Engineer: The target is a single-stranded DNA-binding protein from Candidatus Ornithospirochaeta, possibly just one domain of it, and the binder is an 83-residue minibinder.

Target sequence: MNHLNNVLLEGILVDDPKLIPLAEQPESVSLVKFDVASDRFYVDRNGKKACETVFVPIQCWGSLGEKCLERLRKGMTCRTVGRLRLCKWIASDGSSRRAIEIVANHIEFRRPKNGSSPAGTEILEEKDNESDSAGEIEVLYEV

Starting binder: GGEPELYINVNIIIRDSDGEILAVIVRLFRSYDEFRRWLRRISRRYELRLISYEEWIKIDKDGNEYIFVYAIYEARRRSEYDR

Predicted structure:
């Protein structure tokens, strides 16, 4: 039985994503990693504005990772949905290290603007049009 | 690859002459053409003002891509004499 393990995090990529080399086997699944800086703004107990920043390593496997390598760059904001994973390794000084990383289930980011969103801009211009029937999904309600 | 799946969520906040919210219309579309056509139809009776427009890309575990559009408009009923 799997216990609940789900994380939602929004932040800014610290550097471009990197393809991580795996064992020498050529059919290994791709692993892509990047770090996200996530800011929390709050008012402390003294009424002063404060900011707490957390840096979180993100792992993206397989096709998700390949798409992240293609689409994400340093400075972009992304939203990660995934799970926590404990990662262990031996550092170059011989010491044992461990860190919590997020293994991504999916990644979201704002679509880069390149003039590909005409619907919002063009629709604001007044033009006559024929009435068409379209399915209504939601019911009107009063606030 | 294939084309990303498109999901368009539209909220229209209808206000009366005093600026109070009368209603909120929520619509979902799967194509920009249906969205544009519907908005043109609504704009014949309402003066629309875009409040917020965002497009987000989602990439799932299998590498499938989705486009989510979030649009919020404010609406006021058009006067018969303005048209």
């Amino acid at each position: 039985m799997n216990h609940l393990n789900n994380v939602l995090l929004e932040g800014i990529l610290v550097d471009d994503p990197k393809l991580i080399p795996l064992a020498e086997q050529p059919e290994s699944v791709s692993l892509v990693k990047f770090d996200v800086a996530s800011d929390r703004f709050y008012v402390d107990r003294n009424g002063k504005k404060a900011c707490e920043t957390v840096f979180v390593p993100i792992q993206c496997w397989g096709s998700l990772g390949e798409k992240c390598l293609e689409r994400l760059r340093k400075g972009m904001t992304c939203r990660t949905v995934g799970r926590l994973r404990l990662c262990k390794w031996i550092a170059s000084d011989g010491s044992s290290r461990r860190a919590i990383e997020i293994v991504a289930n999916h990644i979201e980011f704002r679509r880069p603007k390149n003039g590909s969103s005409p619907a919002g801009t063009e629709i604001l211009e007044e033009k006559d049009n024929e009435s068409d029937s379209a399915g209504e999904i939601e019911v009107l309600y009063e606030v | 690859g294939g084309e990303p799946e498109l999901y368009i969520n539209v909220n229209i906040i209808i206000r009366d002459s005093d600026g109070e919210i009368l209603a909120v219309i929520v619509r979902l579309f799967r194509s920009y053409d249906e969205f544009r056509r519907w908005l043109r139809r609504i704009s014949r009776r309402y003066e629309l003002r875009l409040i917020s427009y965002e497009e987000w890309i989602k990439i799932d575990k299998d590498g499938n891509e989705y486009i989510f559009v979030y649009a919020i408009y404010e609406a006021r009923r058009r006067s018969e004499y303005d048209r």

Where does it sit?

Analyst: Its third strand pairs with the target's backbone from Asn105 to Arg111. Binder side chains also reach the target helix bearing Leu64, Lys67 and Arg71, and parts of the target's long tail. All structures and binding effects here are predicted; no binder has been made or tested.

Engineer: What happens with E3D, L50V, K58R and Y81F?

Analyst: On the binder's third strand, Lys58 rests against target His106 and Glu108, and Leu50 grazes target Gly120. Loop residues Glu3 and Tyr81 make no lasting contact. This candidate is predicted to boost binding and becomes the parent sequence. Arg58 keeps the same partners, while Val50 settles against target Thr121. Either could help, but neither mutation is isolated.

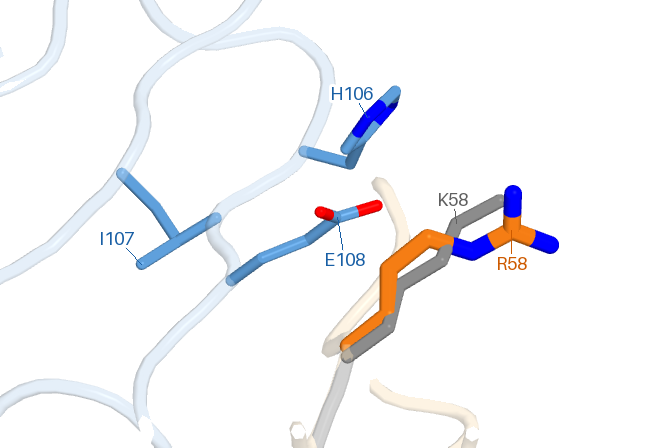
K58R beside target His106, Ile107 and Glu108, with the old side chain gray, the new one orange and target residues blue. In every panel, a dashed line is a polar contact in that particular model; the discussion ignores those that don't recur across predictions.

Engineer: How about R37E, E55P, I57Y and I59V?

Analyst: Arg37, on the binder's helix, brushes target Asp132. Glu55, Ile57 and Ile59 hydrogen-bond to the backbone of target Arg111, Phe109 and Ile107, respectively. Glu55 also forms a salt bridge with Arg111, and both isoleucines lean on Phe109. The set is predicted to diminish binding sharply, leaving no reliable docking arrangement. Proline is a plausible culprit, since it lacks both the charge and the backbone NH used in strand pairing.

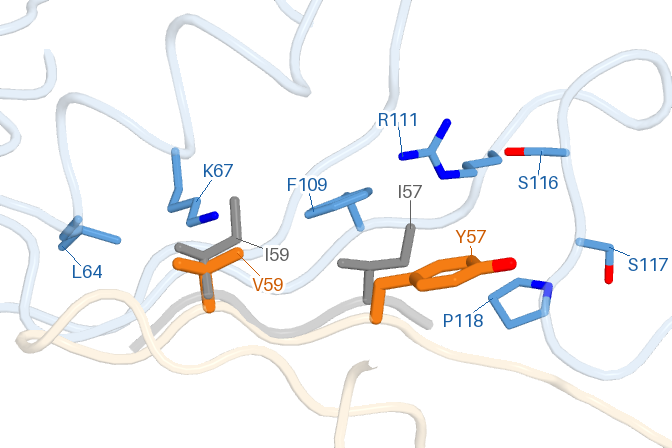
I59V and I57Y with target Leu64, Lys67, Phe109 and Arg111.

Engineer: And R49K alone?

Analyst: Binder Arg49 lies on the third strand without engaging the target. Predicted binding is essentially unchanged, so the parent sequence stays. Lysine keeps the charge and likewise finds no partner.

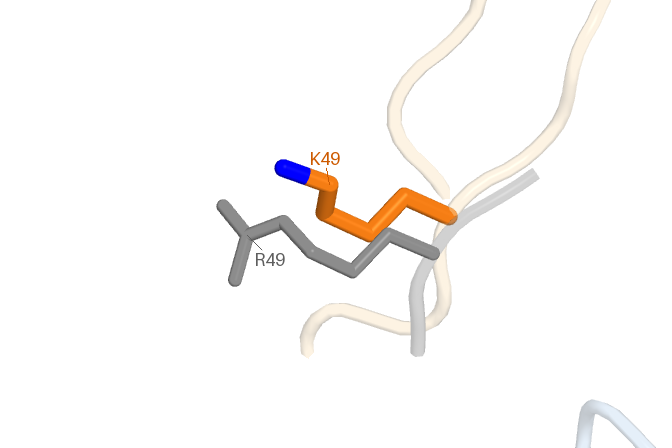
R49K, with no target residue close enough to draw.

Engineer: What do R36L, Y73F and R78Y do?

Analyst: The binder's helical Arg36 skims target Pro118, Tyr73 on its fourth strand hydrogen-bonds to the target's Gly120 backbone, and loop residue Arg78 is free. Binding is predicted to hold level. Leu36 meets target Ala119 and Ile123, Phe73 meets target Leu124, and Tyr78 stays free. New nonpolar contacts may offset the lost hydrogen bond, but the mutations are not kept.

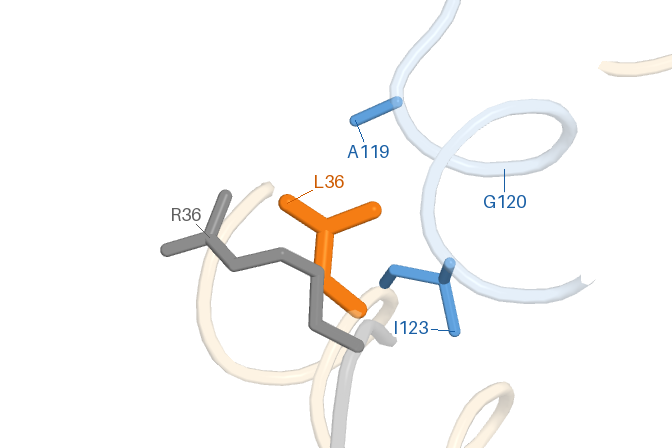
R36L near target Ala119, Gly120 and Ile123, with the old binder laid onto the new pose.

Engineer: What about R83Q?

Analyst: Arg83 ends the binder and has no stable partner on the target. The prediction shows no real change in binding. Glutamine is equally unengaged, so this charge seems dispensable. The parent sequence stands.

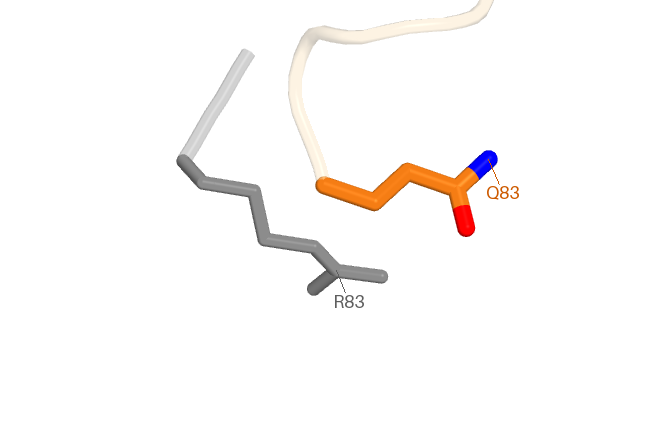
R83Q, with the old binder laid onto the new pose and no target residue nearby.

Engineer: Suppose the mutations are I42R, S43I, R58L and Y73F.

Analyst: From the binder's helix, Ile42 just reaches target Ile137, and Ser43 target Ile123 and Leu124. Arg58 lies against target His106 and Glu108, and Tyr73 bonds to target Gly120. Together they are predicted to diminish binding. The binder repositions, and although Ile43 rests on Leu124, Arg42 and Phe73 lose touch. Leu58 keeps its neighbors but offers acidic Glu108 no positive charge, which may contribute.

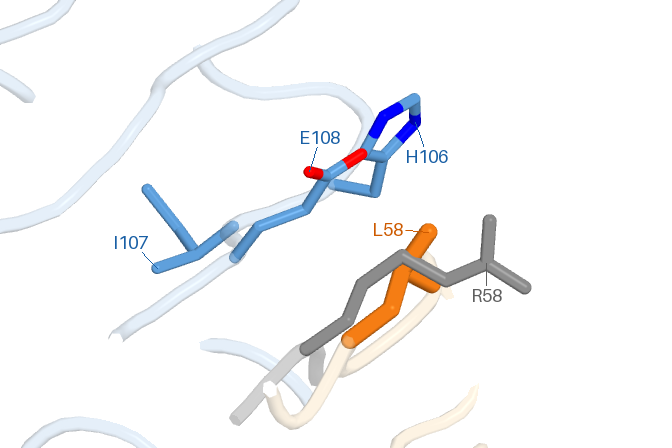
R58L with target His106, Ile107 and Glu108.

Engineer: How do R40M, E54N and K61G fare?

Analyst: Binder Arg40, in the helix, leans on target Leu124. Glu54, in the third strand, forms a salt bridge with target Arg110, and loop residue Lys61 bonds to the target's Asn105 backbone. This combination is predicted to diminish binding. Met40 and Gly61 preserve those contacts, but Asn54 offers Arg110 only a neutral hydrogen bond. Losing the charge pair is a likely cost, as is glycine's added flexibility.

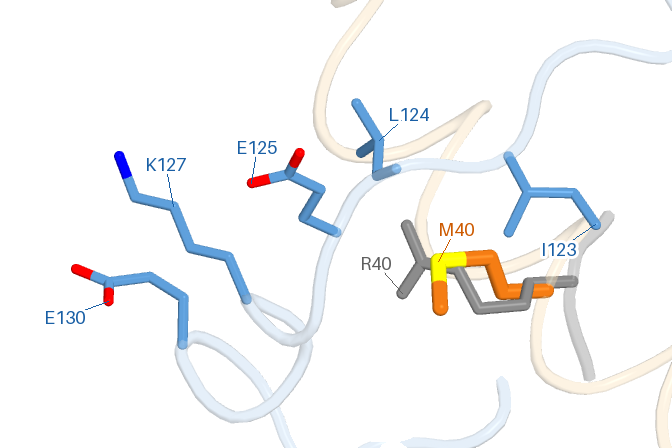
R40M near target Ile123, Leu124, Glu125 and Lys127.

Engineer: Next, L48A, V50T, R58Y and I59V?

Analyst: All lie on the binder's third strand. Leu48 is unengaged, Val50 touches target Thr121, Arg58 touches target His106 and Glu108, and Ile59 nestles among target Leu64, Lys67 and Phe109. The candidate is expected to diminish binding. Tyr58 gains a hydrogen bond to His106, but Thr50 lets go and the shorter Val59 no longer reaches Phe109. Thinner hydrophobic packing may outweigh the new bond.

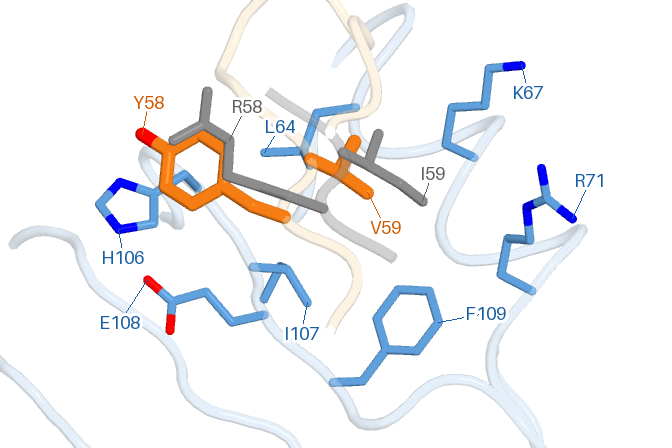
I59V and R58Y with target Leu64, Lys67, His106, Glu108 and Phe109.

Engineer: What follows from R37H, I42E, E54K and D60E?

Analyst: Binder Arg37 and Ile42 lightly touch target Asp132 and Ile137. Glu54 pairs with target Arg110, and Asp60, on the same strand, grazes target Leu64, Asn105 and His106. These mutations are predicted to diminish binding greatly, and the complex no longer models dependably. Lys54 would put a positive charge beside an arginine, though the other mutations may share the blame.

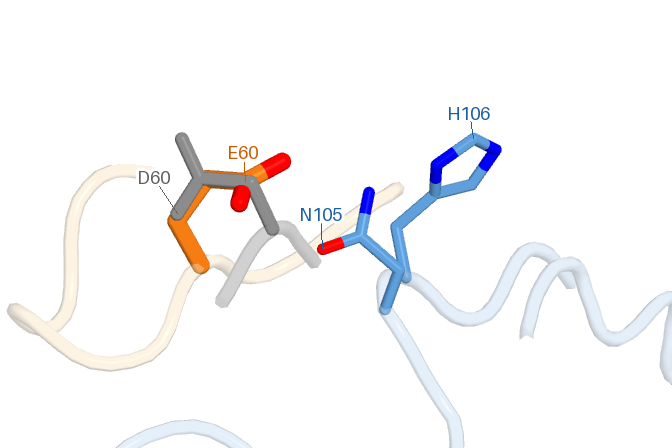
D60E near target Asn105 and His106, with the variant laid onto the earlier design's pose.

Engineer: And R36K, R40E, V50Q and Y73F?

Analyst: These binder positions all face the target's tail: Arg36 near Pro118, Arg40 on Leu124, Val50 on Thr121, and Tyr73 bonded to Gly120. The set is predicted to diminish binding. Lys36 and Gln50 make only glancing contact, and Phe73 none. Glu40 touches target Lys127 but also approaches target Glu125, so repulsion may add to the lost packing. The parent sequence remains.

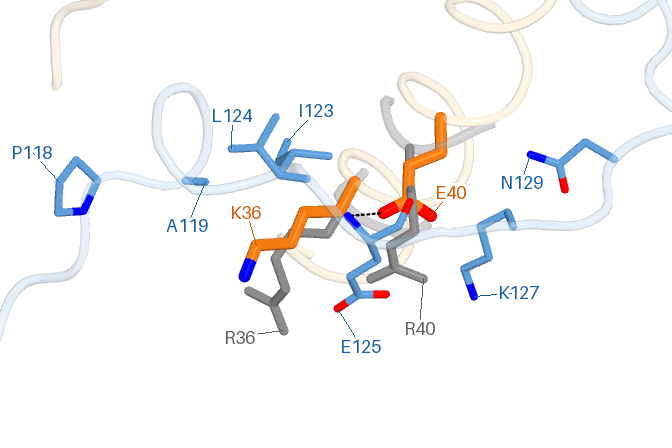
R40E and R36K near target Pro118, Ala119, Leu124, Glu125 and Lys127.

Engineer: Does S31T matter?

Analyst: Ser31 sits in the loop before the binder's helix, without a target partner. Binding should stay about the same, according to the prediction. Threonine's extra methyl group finds nothing on the target, and this candidate is set aside.

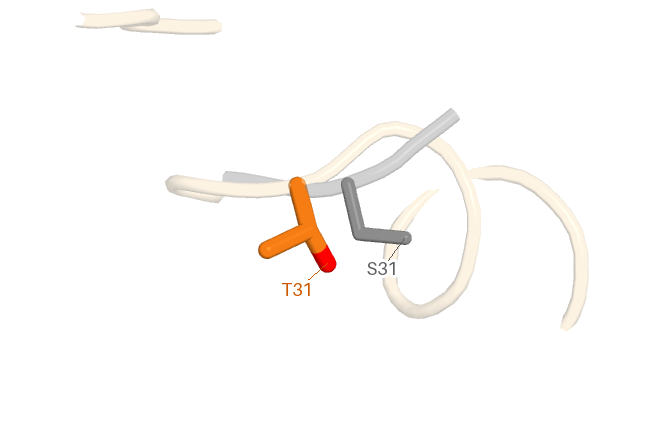
S31T, with no target residue within drawing distance.

Engineer: What about V24I?

Analyst: Val24, on the binder's second strand, hydrogen-bonds to the backbone of target Leu140. No appreciable change in binding is predicted, and the parent sequence is retained. Ile24 bonds to target Tyr141 instead. A backbone contact probably cares little which of these similar side chains it carries.

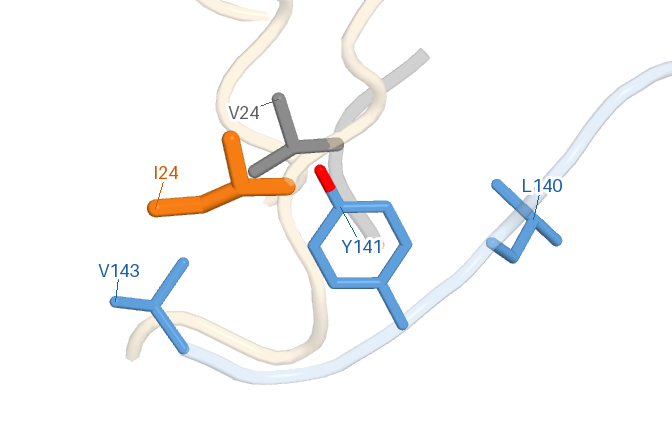
V24I with target Leu140, Tyr141 and Val143.

Engineer: Then V26S, R41E and W56Y?

Analyst: Binder Val26, also on the second strand, rests on target Leu140, and helical Arg41 forms a salt bridge with target Asp132. Trp56 spreads across target Arg79, Glu108, Phe109 and Arg110. The trio is predicted to diminish binding. Ser26 only brushes target Val139, Glu41 loses the salt bridge, and Tyr56 hydrogen-bonds to Arg110 but gives up Glu108. Any of these losses could matter.

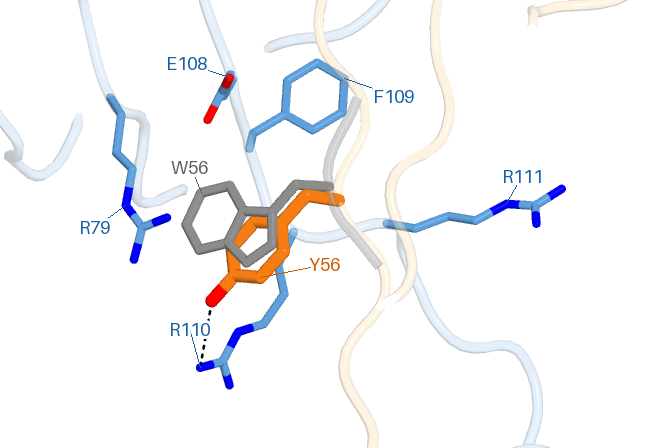
W56Y with target Arg79, Glu108, Phe109 and Arg110.

Engineer: How do S31T, S43I and F68A compare?

Analyst: Binder Ser31 and fourth-strand Phe68 have no lasting target contact, while Ser43 skims target Ile123 and Leu124. This group is predicted to boost binding and becomes the parent sequence. Ile43 and Ala68 merely graze target Gly120 and Glu108. Elsewhere, binder Glu54 pairs with target Arg79, Trp56 reaches target Thr77, and Ile67 meets target Arg111, although Tyr32 loses its bond to that arginine. S31T is neutral alone, so the other mutations may help the binder seat differently.

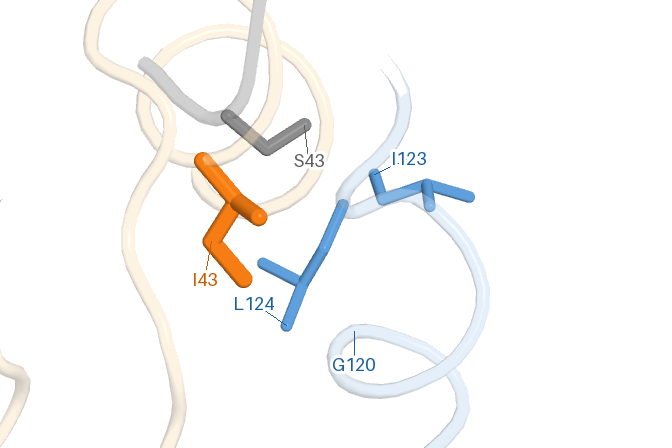
S43I near target Gly120, Ile123 and Leu124, with the old binder laid onto the new pose.

Engineer: What does Y7E do?

Analyst: Tyr7, near the binder's N-terminus, does not engage the target. The mutation is predicted to boost binding, and it is carried into the parent sequence. Glu7 makes no contact either, but binder Tyr32 and Phe35 now close on target Ala119, with Tyr32 bonding to its backbone. The effect appears indirect, and the contacts do not reveal how it arises.

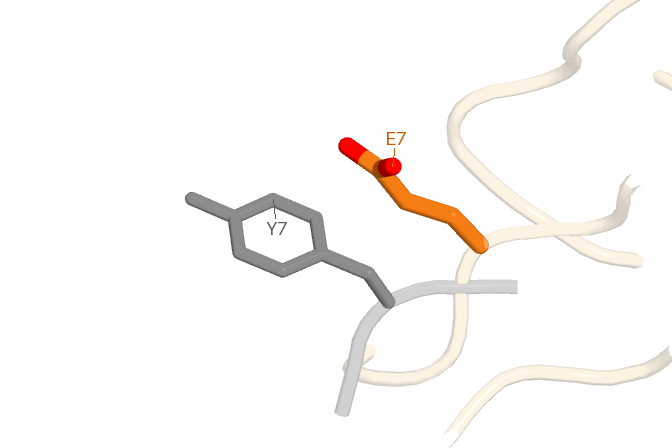
Y7E, with no target residue near enough to show.

Engineer: What about W56Y, I57Y, R58K and Y70P?

Analyst: Binder Trp56 covers target Thr77, Arg79 and Glu108 through Arg110, and Ile57 lies against target Phe109 and Arg111. Arg58 forms a salt bridge with Glu108, which also takes a hydrogen bond from fourth-strand Tyr70. The candidate is predicted to diminish binding severely. The binder moves, Tyr56 loses Thr77 and Arg79, and both the salt bridge and the hydrogen bond to Glu108 disappear, as do the Ala119 contacts. Tyr57 keeps its backbone pairing, but Pro70 may distort the binder's sheet.

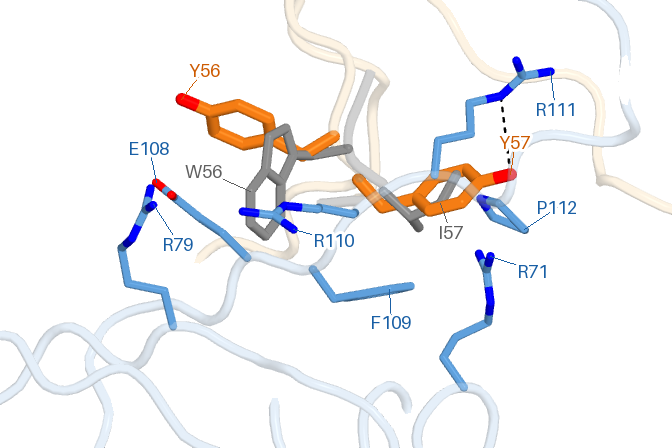
W56Y and I57Y with target Arg79 and Glu108 through Pro112.

Engineer: And I25L, E54K, G63S and F81W?

Analyst: Binder Ile25 rests on target Leu140, which Phe81 brushes. Glu54 pairs with target Arg79, and Gly63 sits close to target Ser63, Leu64 and Lys67. The set is predicted to diminish binding steeply, with no trustworthy placement of the binder. Both candidates containing E54K lose their docking, which suggests repulsion from the target's arginines, though that mutation never appears alone.

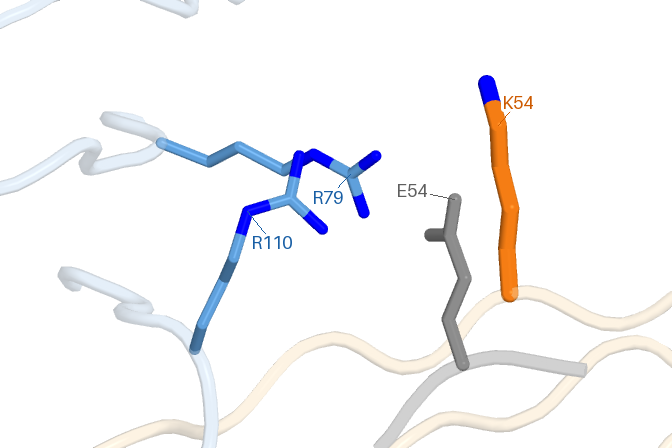
E54K near target Arg79 and Arg110, with the variant laid onto the earlier design's pose.

Engineer: Which design is best overall?

Analyst: The one carrying E3D, Y7E, S31T, S43I, L50V, K58R, F68A and Y81F. Its interface is confidently modelled, and it is predicted to bind far better than the starting binder.

Final sequence: GGDPELEINVNIIIRDSDGEILAVIVRLFRTYDEFRRWLRRIIRRYELRVISYEEWIRIDKDGNEYIAVYAIYEARRRSEFDR

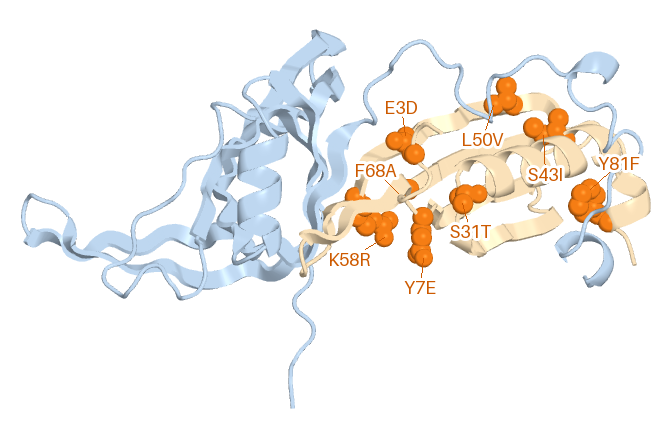
The final complex, with the target pale blue, the binder pale orange and side chains that differ from the start as orange spheres.

Engineer: So what does this target want?

Analyst: The predictions favor a binder strand paired with target Asn105 through Arg111. Along it, they favor acids at binder positions 54 and 55 for target Arg79, Arg110 and Arg111, a broad tryptophan at 56, and isoleucines at 57 and 59 against target Phe109. Binder Arg58 and Tyr70 suit target Glu108, while binder Glu65 complements target Lys67 and Arg71.

For the tail, they favor aromatics at binder 32 and 35 around target Ala119, nonpolar residues at 25 and 43 for target Leu140 and Leu124, and arginines at 27, 36, 40 and 41 for its acids. Glu7 is favored without touching the target.

They disfavor prolines in the strands, charge reversals at binder 40, 41 or 54, and smaller side chains at 56 or 59, though these warnings all come from combined mutations.